# Fitting a nanobody to a greasy, charged patch on a bacterial toxin

How do you cover a surface where oily side chains sit right beside charged ones? Hydrophobic groups gain from being buried, while charged groups pay a price for losing their water. That is the problem at this site on a bacterial cytotoxic translational repressor from a toxin-antitoxin stability system, where valines, leucines and isoleucines mingle with glutamate, aspartate and lysine.

All structures and binding effects here are model predictions, not experimental measurements.

Target sequence: MTWVVYLPKRLVKEISKLPQEIQHHLESLIDDLEVAGPTRGDWPNYSKLSNGHHHCHLSYSHVAVWFVTDKKIKLIEVTYVGSRKDTPY

Starting nanobody: QVQLVESGGGLVQAGGSLRLSCAASGRTDDINTMGWFRQAPGKERESVAAIFLKLPFTHYADSVKGRFTISRDNSKNTVYLQMNSLKPEDTAVYYCAADTEVARRLGEDVDYWGQGTQVTVSS

Co-folded model of the target and the binder:
Amino acid sequence: MTWVVYLPKRLVKEISKLPQEIQHHLESLIDDLEVAGPTRGDWPNYSKLSNGHHHCHLSYSHVAVWFVTDKKIKLIEVTYVGSRKDTPY
Amino acid sequence: QVQLVESGGGLVQAGGSLRLSCAASGRTDDINTMGWFRQAPGKERESVAAIFLKLPFTHYADSVKGRFTISRDNSKNTVYLQMNSLKPEDTAVYYCAADTEVARRLGEDVDYWGQGTQVTVSS
Repeated sequence: MTWVVYLPKRLVKEISKLPQEIQHHLESLIDDLEVAGPTRGDWPNYSKLSNGHHHCHLSYSHVAVWFVTDKKIKLIEVTYVGSRKDTPY
Repeated sequence: QVQLVESGGGLVQAGGSLRLSCAASGRTDDINTMGWFRQAPGKERESVAAIFLKLPFTHYADSVKGRFTISRDNSKNTVYLQMNSLKPEDTAVYYCAADTEVARRLGEDVDYWGQGTQVTVSS
């Protein structure tokens, strides 16, 4: 069974400004999310936050955050991709 | 509005190749993802491949990975599906799809659909 990962339009614009290495790391994370679901303990610094969001590092300097929006249809939304220092969580 | 015009379908022997094209026209600035679905008789429509127009991301169904390649024209208004090593089970109507708000994968709730083009793979 496969998960659907949604990237909000506002994030696409922000992600396009990031270094290509970070964009490729994000693509790899999305591949893993689609295949095996929202729990990514195989990614660096993975944790599930108290607000239900999931978090991991894409690199030393960048993180990704995602949330399960609908478990029935296996829908995940990426809610943040960006600098570790600027993370709103 | 956006209009999607497909071409390149037809009859081919197993092991052969086809290249599908999808030209988008109209108000294309808001399109973020384009891709291909297919539907065989008696089956549900399924996603085949998708490409982000603004990020270097692609997605393929497992059944076509390694055989099909999605790409885009430098104009950014045309998307191609190169289909190699075709099998009889690839026989279907292939639909171009485009969405303004989307995951790397296209869901069935896309904003725009093409008319469909028949691909028939004979043994």

Residues are numbered sequentially along each chain, without an antibody numbering scheme. The nanobody meets the target through its CDR2 and CDR3 loops. Each variant makes one replacement in the template, meaning the best design so far, and is compared with it.

## 1. E101F

The binder's E101, in CDR3, only grazes target Y6. So here's the deal with the E101F variant: it is predicted to bind about the same.

The phenylalanine rests against Y6, and binder R104 picks up target I30. These added contacts bring no clear benefit, so the template keeps E101.

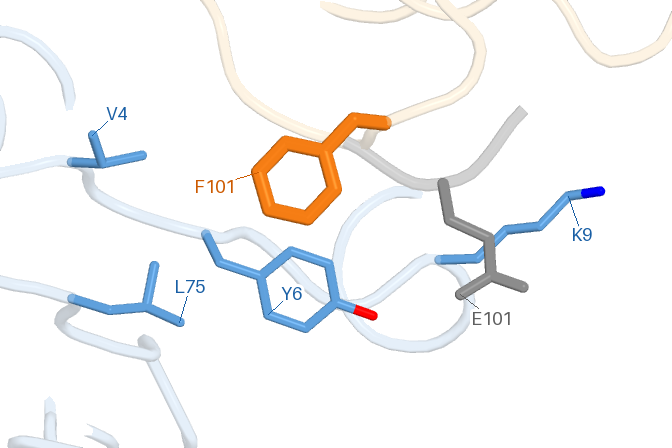
E101F near target V4, Y6, K9 and L75, with the old side chain in gray, the new one in orange and target residues in blue. These views use one predicted model apiece and draw its polar contacts as dashes; some don't hold up in repeat predictions, and the text doesn't count them.

## 2. R104G

R104, in the binder's CDR3, forms salt bridges with target E27, D31 and E34. After R104G, the binder is expected to bind more loosely.

The model cannot place this variant with confidence. Glycine removes the positive charge facing an acidic helix and makes the loop more flexible, and either could hurt. R104 stays.

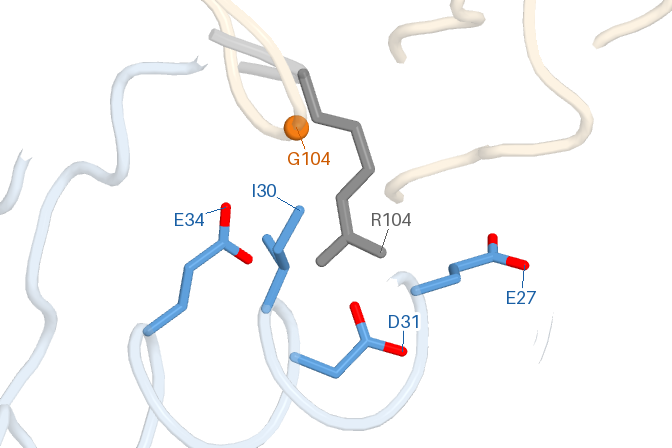
R104G with target E27, I30, D31 and E34.

## 3. P56V

The binder's P56, in CDR2, lies against target H24. With P56V in place, predicted binding is about the same as for the template.

Valine touches target Q20, Q23 and H24 and makes a backbone hydrogen bond to Q23. Binder F52 shifts from target L7 to V12, and binder F57 gains target I30. The rearrangement appears to be an even trade, and proline stays.

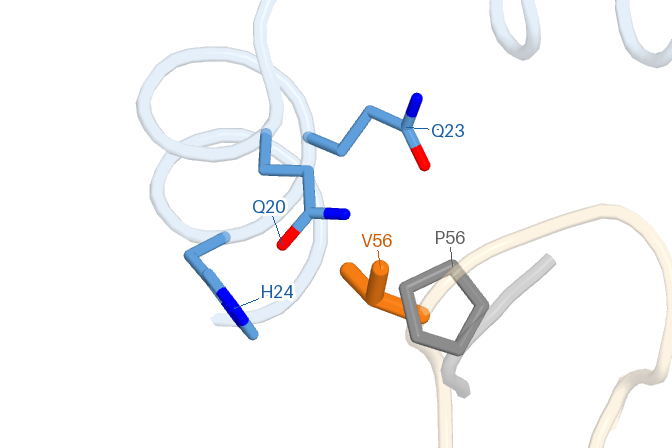
P56V beside target Q20, Q23 and H24.

## 4. F52I

F52, in the binder's CDR2, leans on target L7. The predicted effect of F52I on binding is strongly favorable.

Isoleucine hardly reaches L7, but binder F57 and R104 both gain contact with target I30. Perhaps removing the bulky ring lets the loops settle against the helix. Similar I30 contacts arose in earlier variants without a benefit, however, so they cannot be the whole explanation. F52I enters the template.

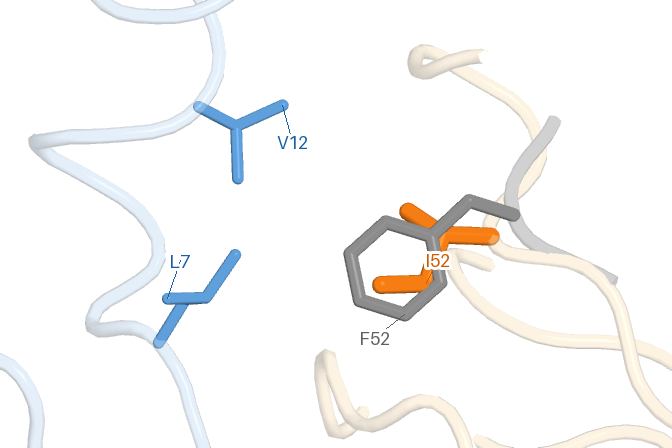
F52I with target L7 and V12.

## 5. F57Y

The binder's F57, in CDR2, now nestles among target L7, Q23, L26, E27 and I30. So here's the deal with F57Y: the variant is predicted to bind worse.

Tyrosine hydrogen-bonds to the backbone of Q23 and keeps Q23, E27 and I30 as neighbors, but loses both leucines. Binder T58 also loses its backbone hydrogen bond to E27. Satisfying the hydroxyl probably pulls the ring out of its hydrophobic seat. The template keeps F57.

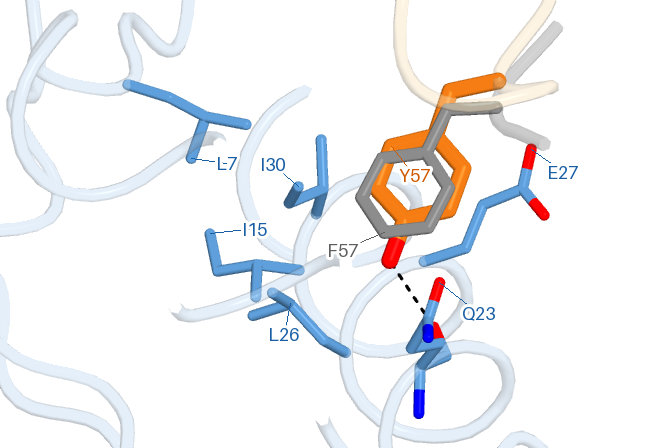
F57Y among target L7, I15, Q23, L26, E27 and I30.

## 6. T58I

Next door, the binder's T58 hydrogen-bonds to target E27 through its backbone. After T58I, the binder is expected to bind as before.

Isoleucine makes the same bond, which plausibly explains the tolerance, since a backbone interaction does not need the threonine hydroxyl. T58 stays.

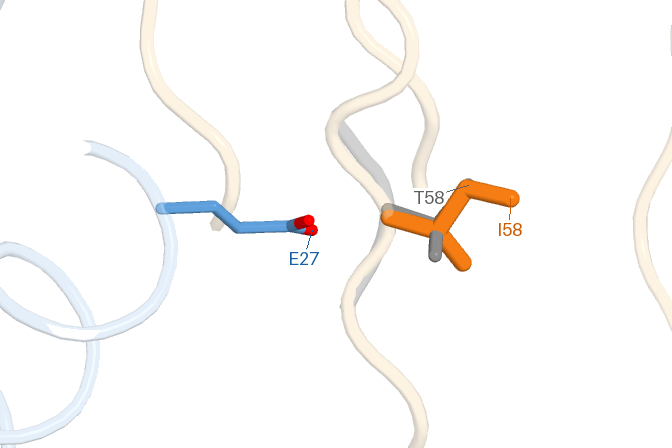
T58I next to target E27.

## 7. A103V

A103, in the binder's CDR3, sits against Y6 on a target strand. With A103V in place, predicted binding is stronger than for the template.

Valine keeps the Y6 contact, while binder R104 slips away from target I30. The branched side chain may cover more of the aromatic ring, and its preference for an extended backbone may suit a loop lying beside a strand. A103V is carried forward.

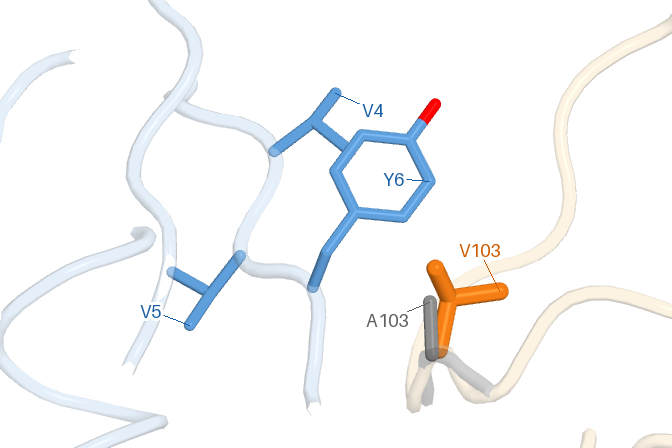
A103V alongside target V4, V5 and Y6.

## 8. E101D

In this template, the binder's E101 rests against target Y6. The modelled effect of E101D on binding is neutral.

The shorter aspartate has no lasting contact with the target. Together with E101F, this suggests that touching Y6 from position 101 matters little. Glutamate remains.

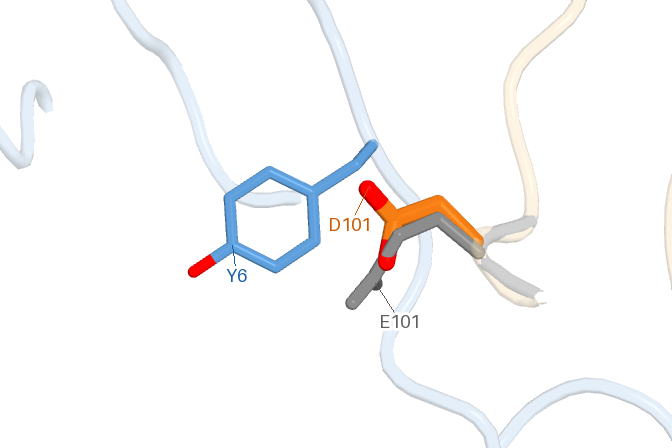
E101D near target Y6.

## 9. L55W

The binder's L55, in CDR2, fits against V12, I15 and S16 on a target helix. So here's the deal with L55W: the model expects much worse binding.

No reliable bound arrangement emerges, so there are no new contacts to inspect. Tryptophan's broad, rigid ring system is probably too large for the space that leucine fills. L55 stays.

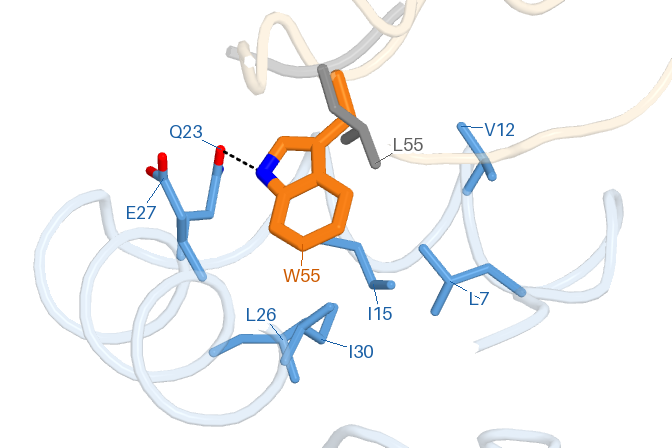
L55W with target L7, V12, I15, Q23, L26, E27 and I30.

## 10. D99R

D99, in the binder's CDR3, makes no persistent contact with the target. After D99R, the binder is predicted to bind more tightly.

Arginine makes no lasting contact either, so direct contacts do not explain the gain. Reversing the charge might alter the loop's shape or improve long-range attraction to the acidic helix, but both ideas are conjecture. D99R joins the template.

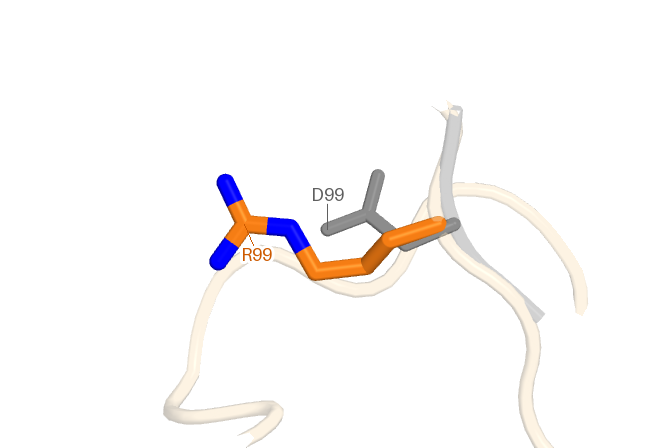
D99R, with no target residue close enough to be drawn.

## 11. V103P

The binder's V103 lies against target Y6. With V103P in place, predicted binding is far weaker than for the template.

Proline loses Y6 and only brushes target V5. Binder R104 loses its packing against target D31, although binder P56 gains contact with target H24. Proline restricts the backbone and lacks an amide hydrogen, so it may distort this stretch of CDR3. Valine is retained.

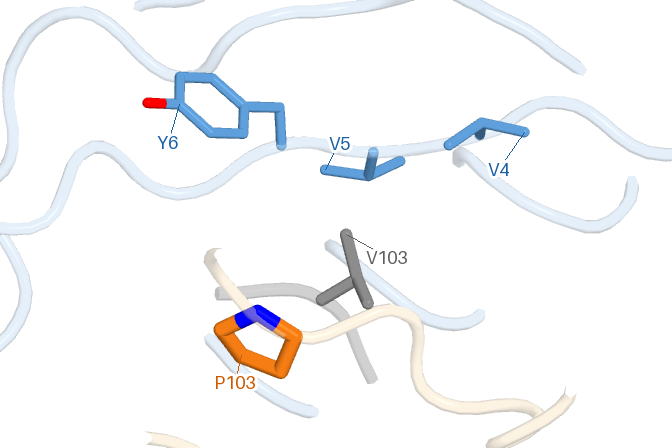
V103P alongside target V4, V5 and Y6.

## 12. V102L

V102, in the binder's CDR3, makes a backbone-to-backbone hydrogen bond with target L7 and touches both L7 and V12. The computed effect of V102L on binding is detrimental.

Leucine preserves all of this and also reaches target K9, so lost contacts are not the explanation. Valine's compact shape may simply suit the space and the backbone better. V102 stays.

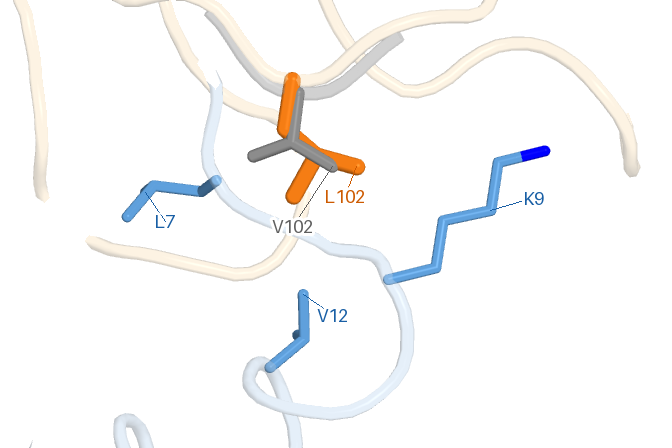
V102L with target L7, K9 and V12.

## 13. N32F

The binder's N32, in CDR1, has only a glancing contact with target K9. So here's the deal with N32F: predicted binding is about the same.

The ring lies against K9. Binder T100 gains a backbone hydrogen bond to that lysine and binder V102 touches it too, but binder L55 loses target V12. The gains and the loss may cancel, and the template keeps N32.

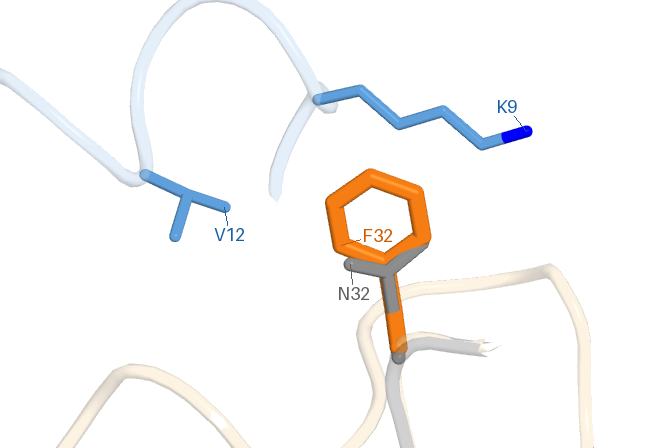
N32F near target K9 and V12.

## 14. T100K

T100, in the binder's CDR3, also just skims target K9. After T100K, the binder is expected to bind as before.

The new lysine stays at the fringe of K9. Like charges could repel, but these flexible side chains probably have room to avoid each other. T100 stays.

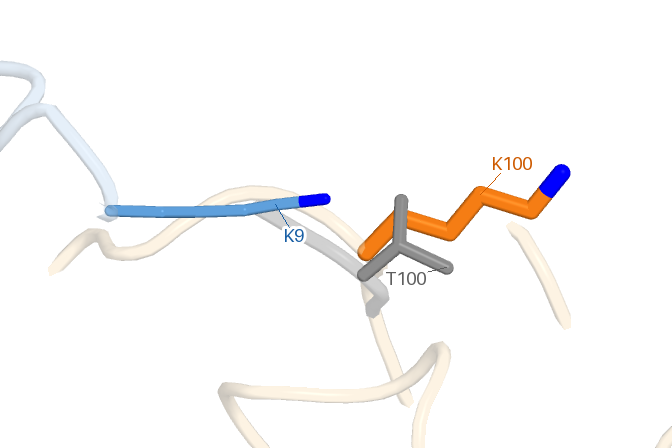
T100K near target K9.

## 15. R104K

The binder's R104 now lies against target D31 and forms salt bridges with D31 and E34. With R104K in place, modelled binding is weaker than for the template.

Lysine pairs with target E27 and D31 and touches E27 and I30, but gives up E34. Charge alone seems insufficient: arginine's longer reach and broad guanidinium group probably span these carboxylates better. R104 is kept.

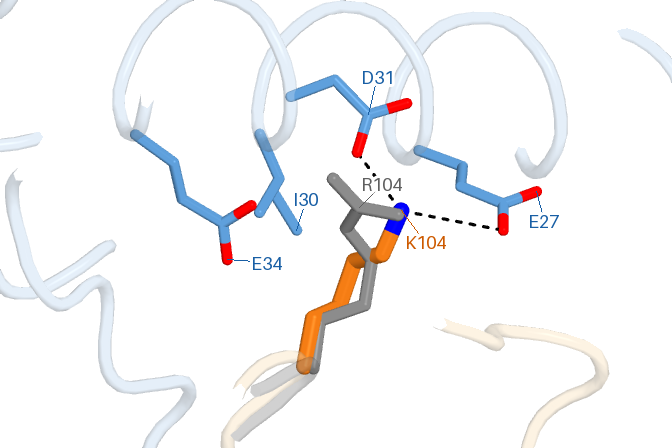
R104K facing target E27, I30, D31 and E34.

## 16. N32L

The binder's N32, at the edge of target K9, now becomes leucine. The predicted effect of N32L on binding is detrimental.

Leucine settles against K9, as phenylalanine did without a penalty. That contact does not explain the difference, but neither hydrophobic replacement improves on asparagine, which stays.

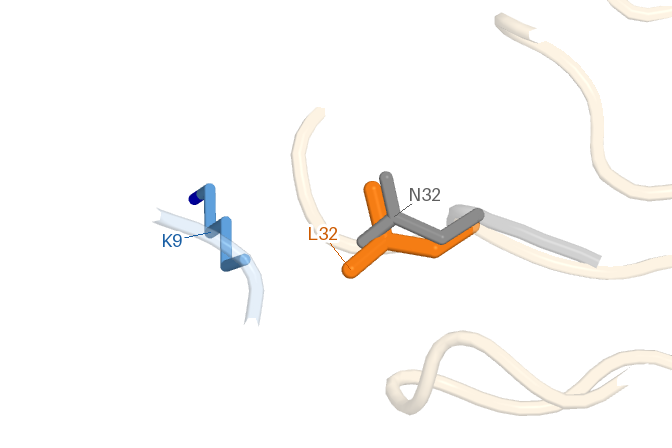
N32L near target K9.

## 17. R104F

Here an aromatic ring replaces the binder's R104, the salt-bridge partner of target D31 and E34. So here's the deal with R104F: it is expected to bind far worse.

Phenylalanine turns to target V5, L7 and I30, and binder F57 loses its own contact with I30. The new hydrophobic contacts apparently cannot repay the lost salt bridges, and the ring may compete with F57. Arginine remains, having outperformed glycine, lysine and phenylalanine.

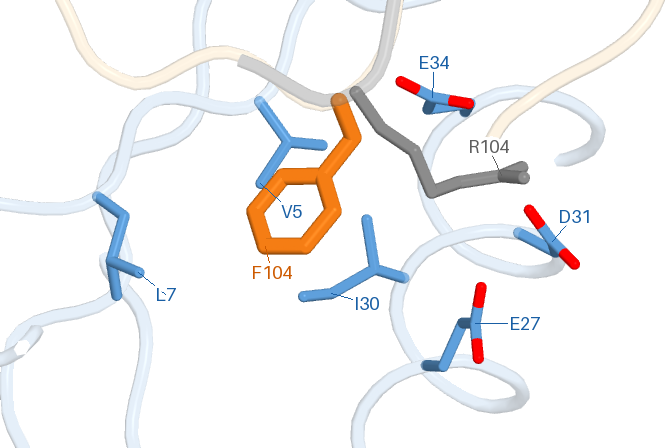
R104F among target V5, L7, E27, I30, D31 and E34.

## 18. L55W

The binder's L55 still sits against target V12, I15 and S16, and the template now includes D99R. After L55W in this background, the binder is predicted to bind far more loosely.

Once again the model finds no convincing way to seat the variant, consistent with too little room for tryptophan. Leucine stays.

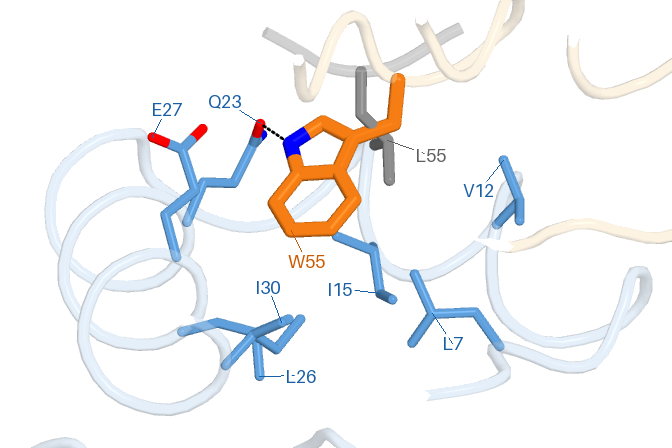
L55W with target L7, V12, I15, Q23, L26, E27 and I30.

## 19. T100V

The binder's T100, in faint contact with target K9, trades its hydroxyl for a methyl group. With T100V in place, predicted binding is about the same as for the template.

Valine remains just within reach of K9, and binder R104 regains target I30. As with lysine, the side chain here seems too peripheral to matter much. The template keeps T100.

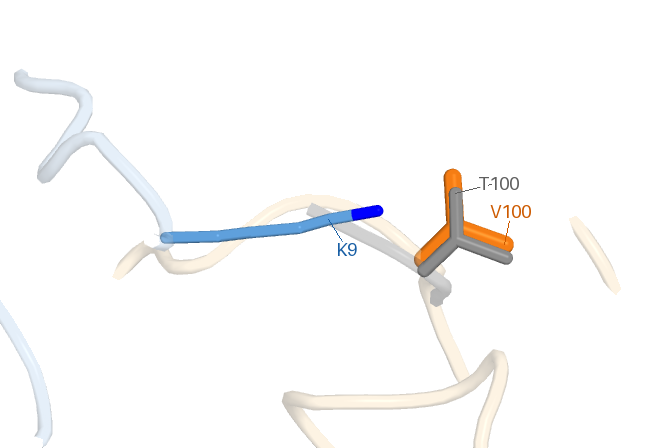
T100V near target K9.

## What this target wants from a binder

The best design carries F52I, D99R and A103V. It is predicted to bind far better than the starting nanobody, with a confidently modelled interface.

Final nanobody: QVQLVESGGGLVQAGGSLRLSCAASGRTDDINTMGWFRQAPGKERESVAAIILKLPFTHYADSVKGRFTISRDNSKNTVYLQMNSLKPEDTAVYYCAARTEVVRRLGEDVDYWGQGTQVTVSS

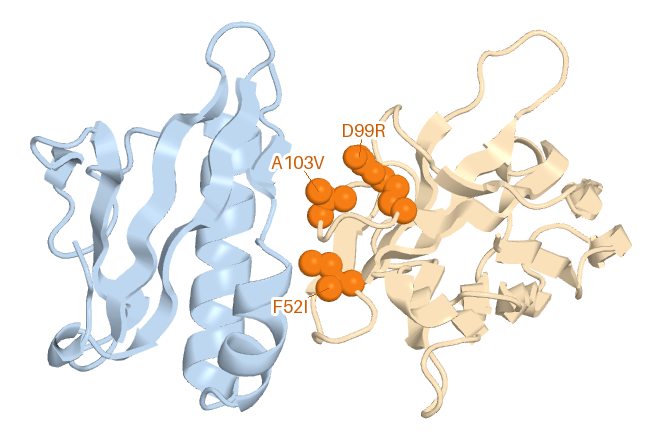
The whole final complex, with the target in pale blue, the binder in pale orange and the side chains that differ from the start as orange spheres.

In CDR2, the predictions favor closely fitted hydrophobic side chains. Binder L55 covers target V12, I15 and S16, with binder K54 also touching V12. Binder F57 offers a plain aromatic ring to target L7, L26 and I30, while the backbone of binder T58 bonds to target E27. Isoleucine is strongly preferred to phenylalanine at binder position 52, despite making less direct contact.

In CDR3, they favor compact valines followed by arginines. Binder V102 pairs its backbone with target L7, V103 lies against target Y6, and R104 bridges target D31 and E34. Binder R105 also pairs with E34 and touches target T2, though no variant tests it. Arginine is preferred to aspartate at binder position 99, for reasons the contacts do not reveal.

The predictions argue against tryptophan at binder position 55, tyrosine at 57, leucine at 32 or 102, proline at 103, and every replacement tried at 104. Positions 56, 58, 100 and 101 tolerate the changes tested without improving. On this surface, a side chain's fit and charge appear to matter more than how many neighbors it touches.